# Designing a minibinder against a DUF3822 family protein

The target is a DUF3822 family protein from Bacteroidota, possibly a single domain of it.

Target sequence: MERPSEQISAEELEGYCHKNNLQSKPDPKAFVLEYASNFLVLPKELDPSFYFNFHFPEIKQPFIQALPLSDQKQQLVFDLPPKHQELYRKYFPQSPLICLPLCFAEYVMEQSPKQTHCLIYLHQNLLMVFAAKTGTLRYANRFEAGSPEAAAYFILSIQQVFDTGSSCSLCTEKEPAEALENLLKPHFEQIDTYFLDRDLHLFISTPCGQLSI

Starting binder: MEEYEDFYDYGRVIKRDPDDGVKVIVERLEIHVGSDGYRYLNAPARIKYKDDPDSSYTIRFSTIFDKDETDEEALKRFRRLLDLFFRYFRRLRR

All structures and effects on binding are a model's predictions, not measurements.

## Design 1

Problem: What does N42I/I64L do to the starting binder?

Solution: Computed binding goes up, making this the reference that later swaps build on. On the binder's second strand, N42 only grazes the target, whereas I42 rests against target Y51 and H55, plausibly a better match for their rings. L64, on the third strand, keeps the backbone hydrogen bond to target R138 but leaves Q74. Neither swap is tested alone.

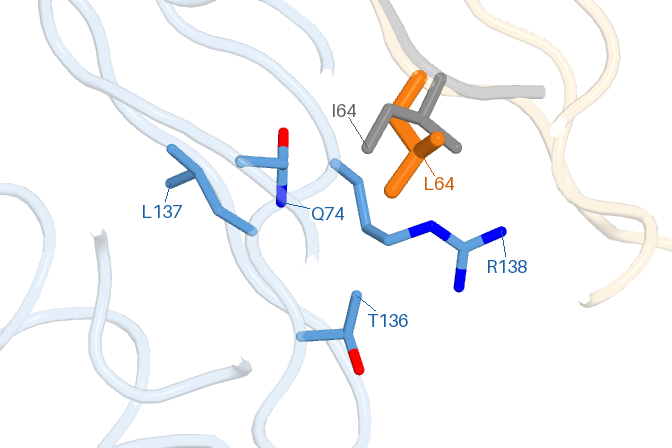
I64L beside target Q74 and R138, with the old side chain gray, the new one orange and target residues blue. Each close-up shows one of several predicted models, with close polar atoms joined by dashes; a bond that most other predictions lack is treated as absent in the text.

## Design 2

Problem: How does R28A/E30D/Y38H/F65M compare with the reference?

Solution: It ranks worse. On the first strand, A28 still touches target F54, while the shorter D30 keeps a hydrogen bond to target Y51 but no longer lies against it. H38 gains contact with target K73, and M65 loses target F162. Reduced packing against aromatic rings may be the cost.

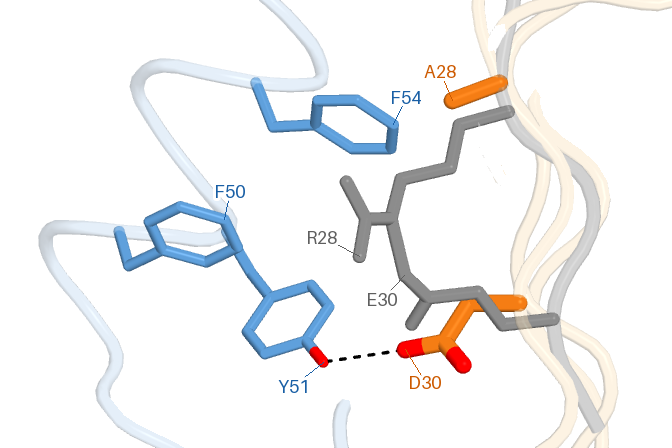
R28A/E30D near target Y51 and F54.

## Design 3

Problem: What happens with I42E/R87Y?

Solution: The design scores far below the reference, and the model cannot place it reliably. Glutamate puts a charge where I42 meets target Y51 and H55, a likely penalty. The helix residue R87 only brushes target Y153, though its swap may also contribute.

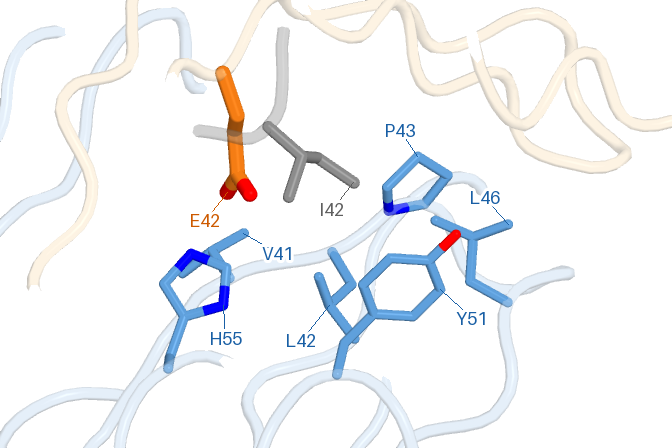
I42E near target Y51 and H55, overlaid on the reference pose.

## Design 4

Problem: What is the effect of L64D/R77H?

Solution: The pair is predicted to destabilize the complex greatly, leaving its arrangement uncertain. L64 pairs its backbone with target R138, and aspartate generally favors strands poorly. In the helix, histidine may be too short to reproduce the hydrogen bond from R77 to the backbone of target V161.

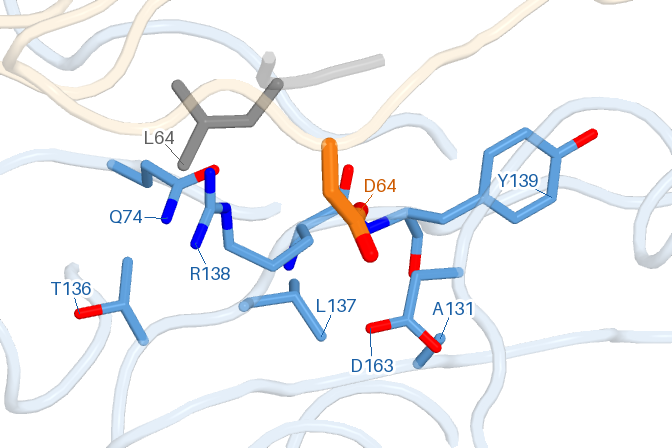
L64D near target L137 and R138, overlaid on the reference pose.

## Design 5

Problem: Where does R28Y/E30I/A43V/L84Y rank?

Solution: Below the reference. Y28 stays on target F54, I30 trades the hydrogen bond to target Y51 for nonpolar contact with Y51 and F54, and V43 remains peripheral. Y84 keeps the helix contacts of L84 and adds target V161. These contacts do not explain the decline.

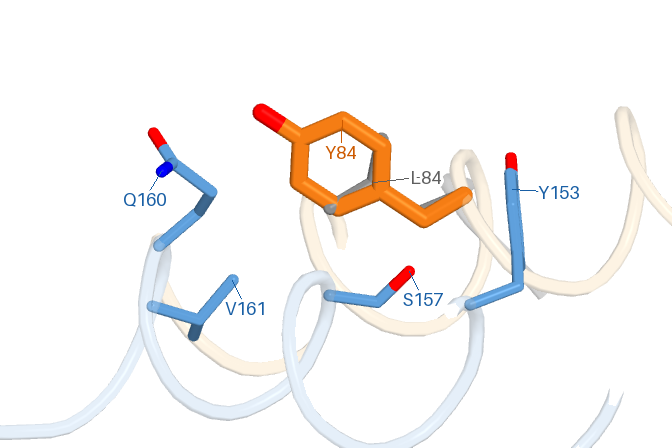
L84Y beside target Y153, S157, Q160 and V161.

## Design 6

Problem: How does the binder respond to A43Q/R60K?

Solution: Computed binding goes down. On the third strand, R60 forms a salt bridge with target E58 and a hydrogen bond to the backbone of target H55. K60 loses both, suggesting that arginine's reach and branched tip matter beyond its charge. Binder position 43 hardly meets target H55 before or after.

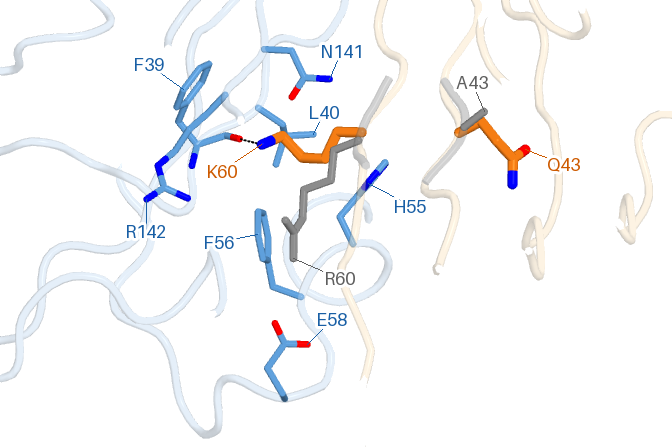
R60K/A43Q near target H55, F56 and E58.

## Design 7

Problem: What follows from Y57K/D66W/R77V/F85H?

Solution: The set is predicted to be strongly deleterious, with no dependable pose. Binder Y57 and F85 both lie against target F154, and their replacements are more polar. The other swaps remove the side chains that bond to target R138 (D66) and the V161 backbone (R77). Any of these could matter.

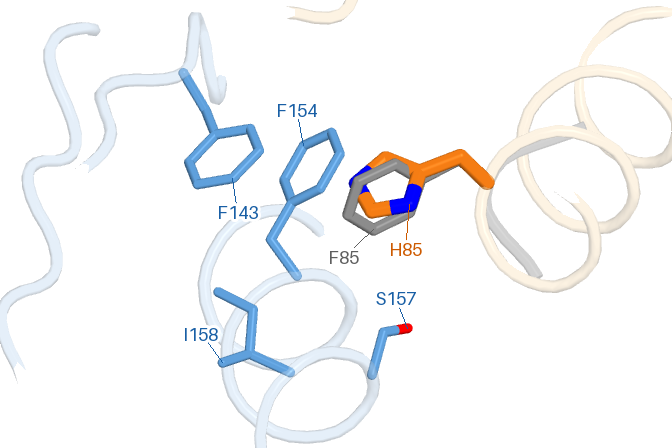
F85H near target F143, F154 and S157.

## Design 8

Problem: What does E5M/E27M change?

Solution: It is predicted to be neutral, and the reference stays. Binder position 5 sits in a loop with no lasting target contact. M27 touches target F54 more lightly than E27 does, so that contact appears dispensable.

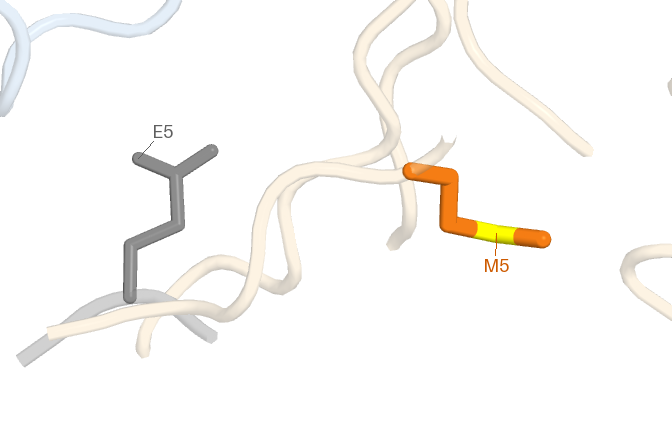
E5M, with the old binder overlaid on the new pose and no target residue close enough to draw.

## Design 9

Problem: How does R46A/F61Y/L64K/L84F fare?

Solution: It ranks far worse, and its placement is unresolved. Alanine cannot make the hydrogen bond from binder R46 to the backbone of target F54, and K64 may be repelled by target R138. F84 adds bulk near target S157 and Q160, while binder F61 has little contact to lose. The causes cannot be separated.

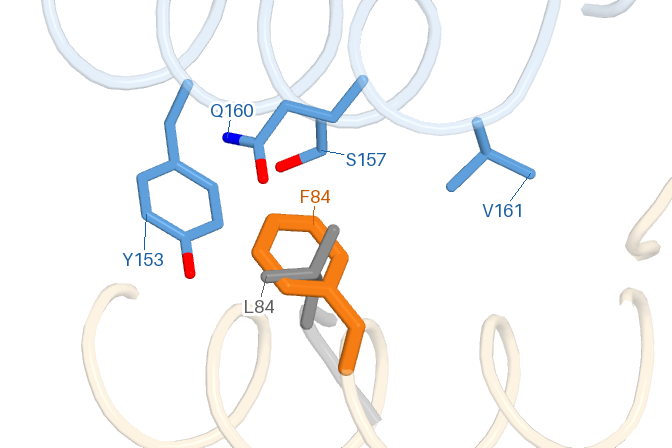
L84F near target S157 and Q160, overlaid on the reference pose.

## Design 10

Problem: What comes of E5V/E27W/L64N/L81V?

Solution: This design scores below the reference. N64 adds hydrogen bonds to target Q74, L137 and R138, but these may only replace bonds to water. V81 loses target S157 and I158 while gaining F162. W27 skims target F54, and V5 stays clear of the interface.

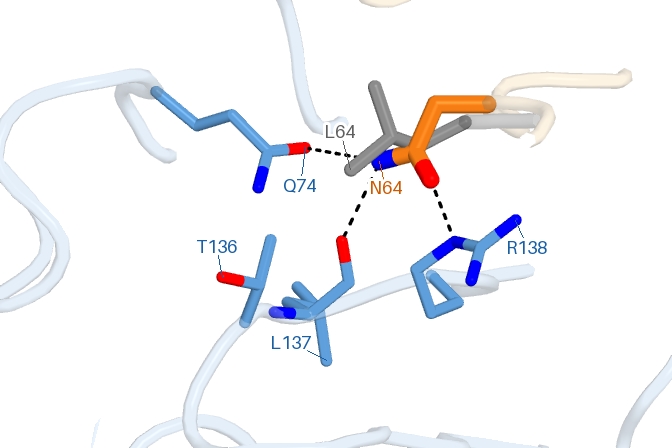
L64N beside target Q74, L137 and R138.

## Design 11

Problem: What is predicted for E27D/D36N/F85Y/F89L?

Solution: Computed binding drops sharply, and no reliable complex emerges. Binder F85 and F89 cover target F154; Y85 brings a hydroxyl into that nonpolar patch and L89 removes a ring, either of which could spoil the fit. N36 also gives up the charge that pairs with target K73, and D27 shortens a side chain beside target F54.

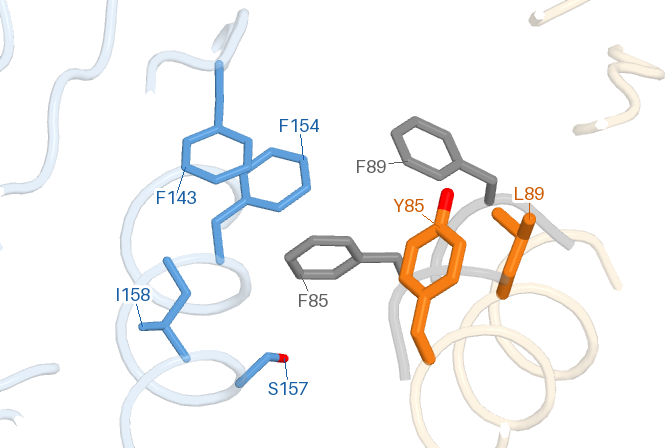
F85Y/F89L near target F143 and F154, overlaid on the reference pose.

## Design 12

Problem: How does Y40D/K67A measure up?

Solution: It ranks far worse, without a trustworthy pose. Binder Y40 lies against target P43 and Q74, a surface that a small, charged aspartate would cover poorly. Since binder K67 has no lasting target contact, Y40D is the likelier cause.

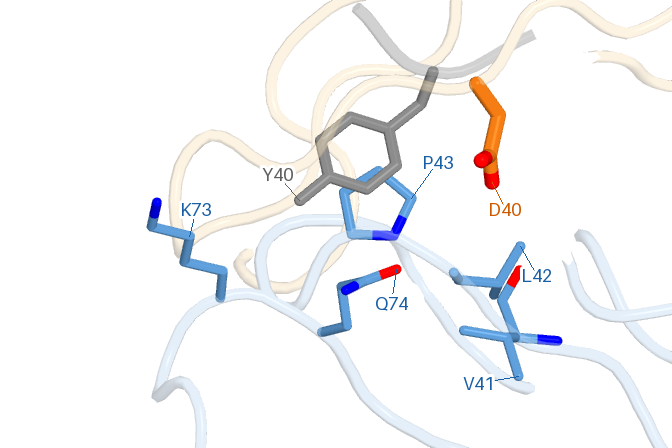
Y40D near target P43 and Q74, overlaid on the reference pose.

## Design 13

Problem: What does R46P/L84N do?

Solution: It is predicted to destabilize the complex severely, and the binder's position is uncertain. Proline removes the side chain that meets target F54 and P57 and may distort the second strand. Asparagine is less suited to a helix than leucine and offers target S157 and Q160 less nonpolar surface.

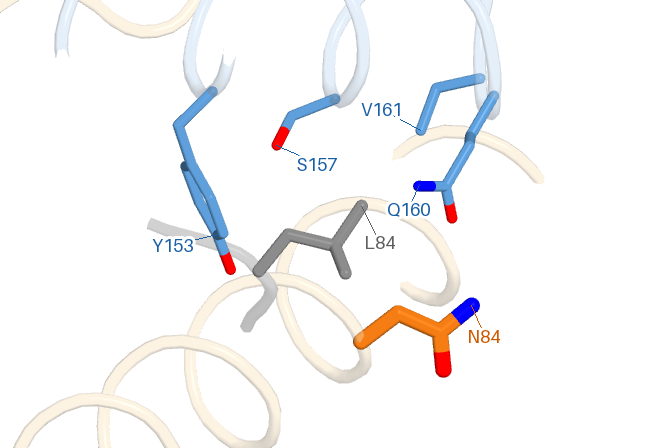
L84N near target S157 and Q160, overlaid on the reference pose.

## Design 14

Problem: Where does R80L/L81A land?

Solution: It scores about level with the reference, which is retained. L80 touches target V161 as R80 does. A81 loses target S157 and I158 but contacts V161 and F162, and binder F61 also reaches F162. A large side chain at 81 seems unnecessary in this combination.

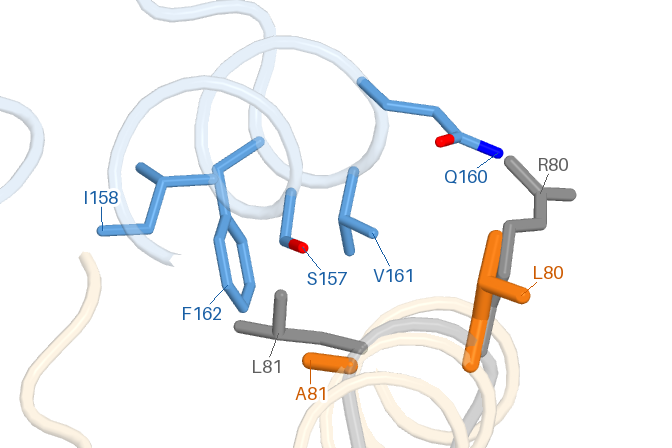
L81A/R80L near target S157, I158, V161 and F162.

## Design 15

Problem: What is the result of E27N/L81G?

Solution: It ranks worse, and the model is unsure of the pose. Glycine removes the side chain facing target V161 and may loosen the helix, whereas alanine keeps both a methyl group and helical preference. E27N, beside target F54, could share the blame.

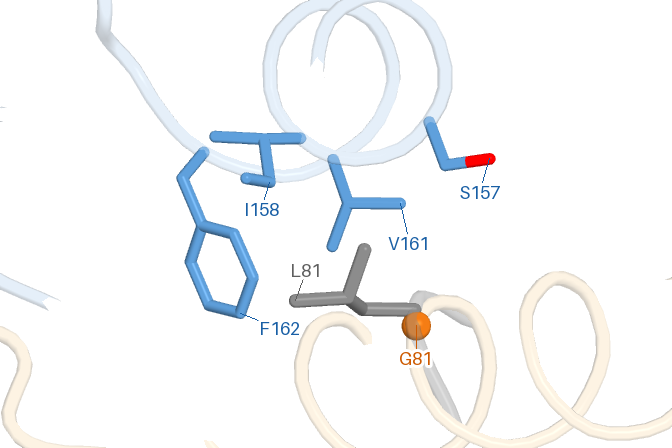
L81G near target S157, I158, V161 and F162.

## Design 16

Problem: How does I25E/R77K perform?

Solution: The pair is predicted to be beneficial and becomes the reference. K77 loses the hydrogen bond to the backbone of target V161 but lies along both V161 and F162, so a long, flexible chain may matter more than that bond. E25, on the first strand, has no lasting target contact. Elsewhere, binder Y38 meets target K73 and binder D66 gains a salt bridge to target K133. The credit cannot be divided.

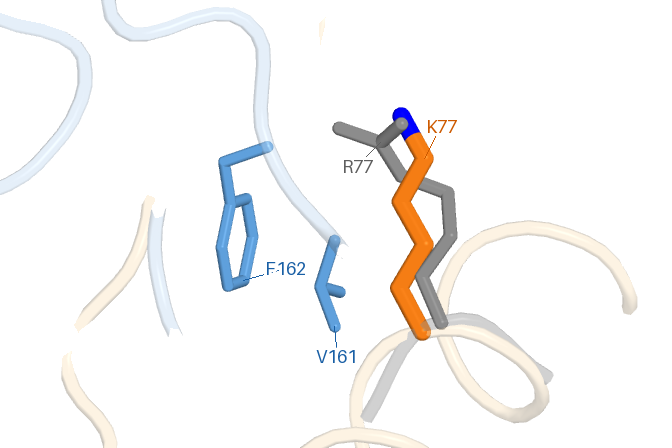
R77K beside target V161 and F162.

## Design 17

Problem: What does E30L/G34L/P44L/L84K bring?

Solution: Computed binding goes up, and these swaps are kept. Where glycine has no steady contact, L34 reaches target P43, E45 and L46. L30 shifts from target Y51 to F54, and L44 from target F54 and H55 to P57. K84 adds contact with target V161 and a hydrogen bond to Q160, while binder R28 now bonds to the backbone of target N53 and F54. Together these apparently outweigh lost contacts at binder S62, L64 and F85.

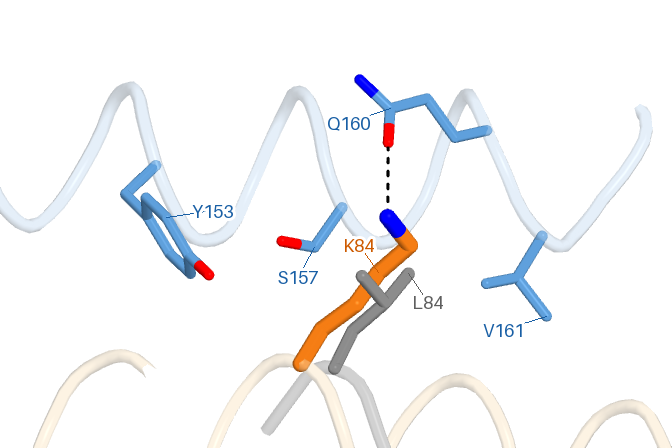
L84K beside target Y153, S157, Q160 and V161.

## What the target wants

Design 17 ranks best overall, far above the start, with a confidently predicted interface. It carries I25E/E30L/G34L/N42I/P44L/I64L/R77K/L84K.

Final binder: MEEYEDFYDYGRVIKRDPDDGVKVEVERLLIHVLSDGYRYLIALARIKYKDDPDSSYTIRFSTLFDKDETDEEALKKFRRLLDKFFRYFRRLRR

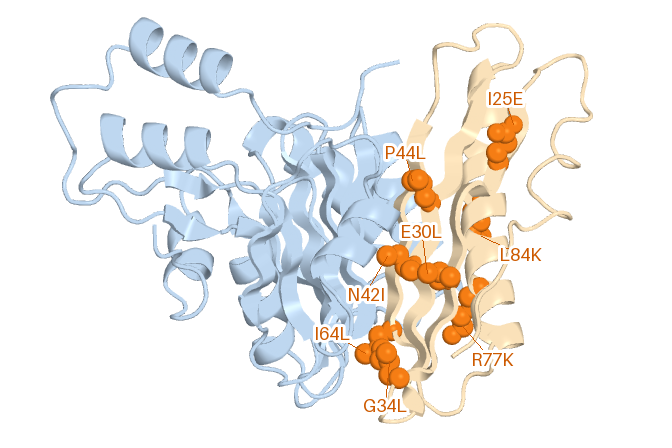
The final complex, with the target pale blue, the binder pale orange and side chains changed from the start as orange spheres.

Because every design combines swaps, preferences at single positions are inferences.

On the binder's strands, the predictions favor nonpolar side chains over the target surface from P43 to P57: I42 against Y51 and H55, Y40 and L34 around P43 and L46, L30 on F54, and L44 on P57. They also favor binder R60 for its salt bridge to target E58, and leucine at binder position 64.

On the binder's helix, they favor keeping F85, Y88 and F89 around target F154, joined by Y57 from the third strand. Lysines at 77 and 84 suit the region from target Q160 to F162, offering long carbon chains with polar tips. Position 81 can be leucine or, alongside L80, alanine.

The predictions disfavor designs with acidic residues at binder positions 40, 42 or 64, lysine at 60 or 64, more polar rings at 85, proline at 46, or glycine at 81. Extra hydrogen bonds or contacts do not by themselves ensure better computed binding.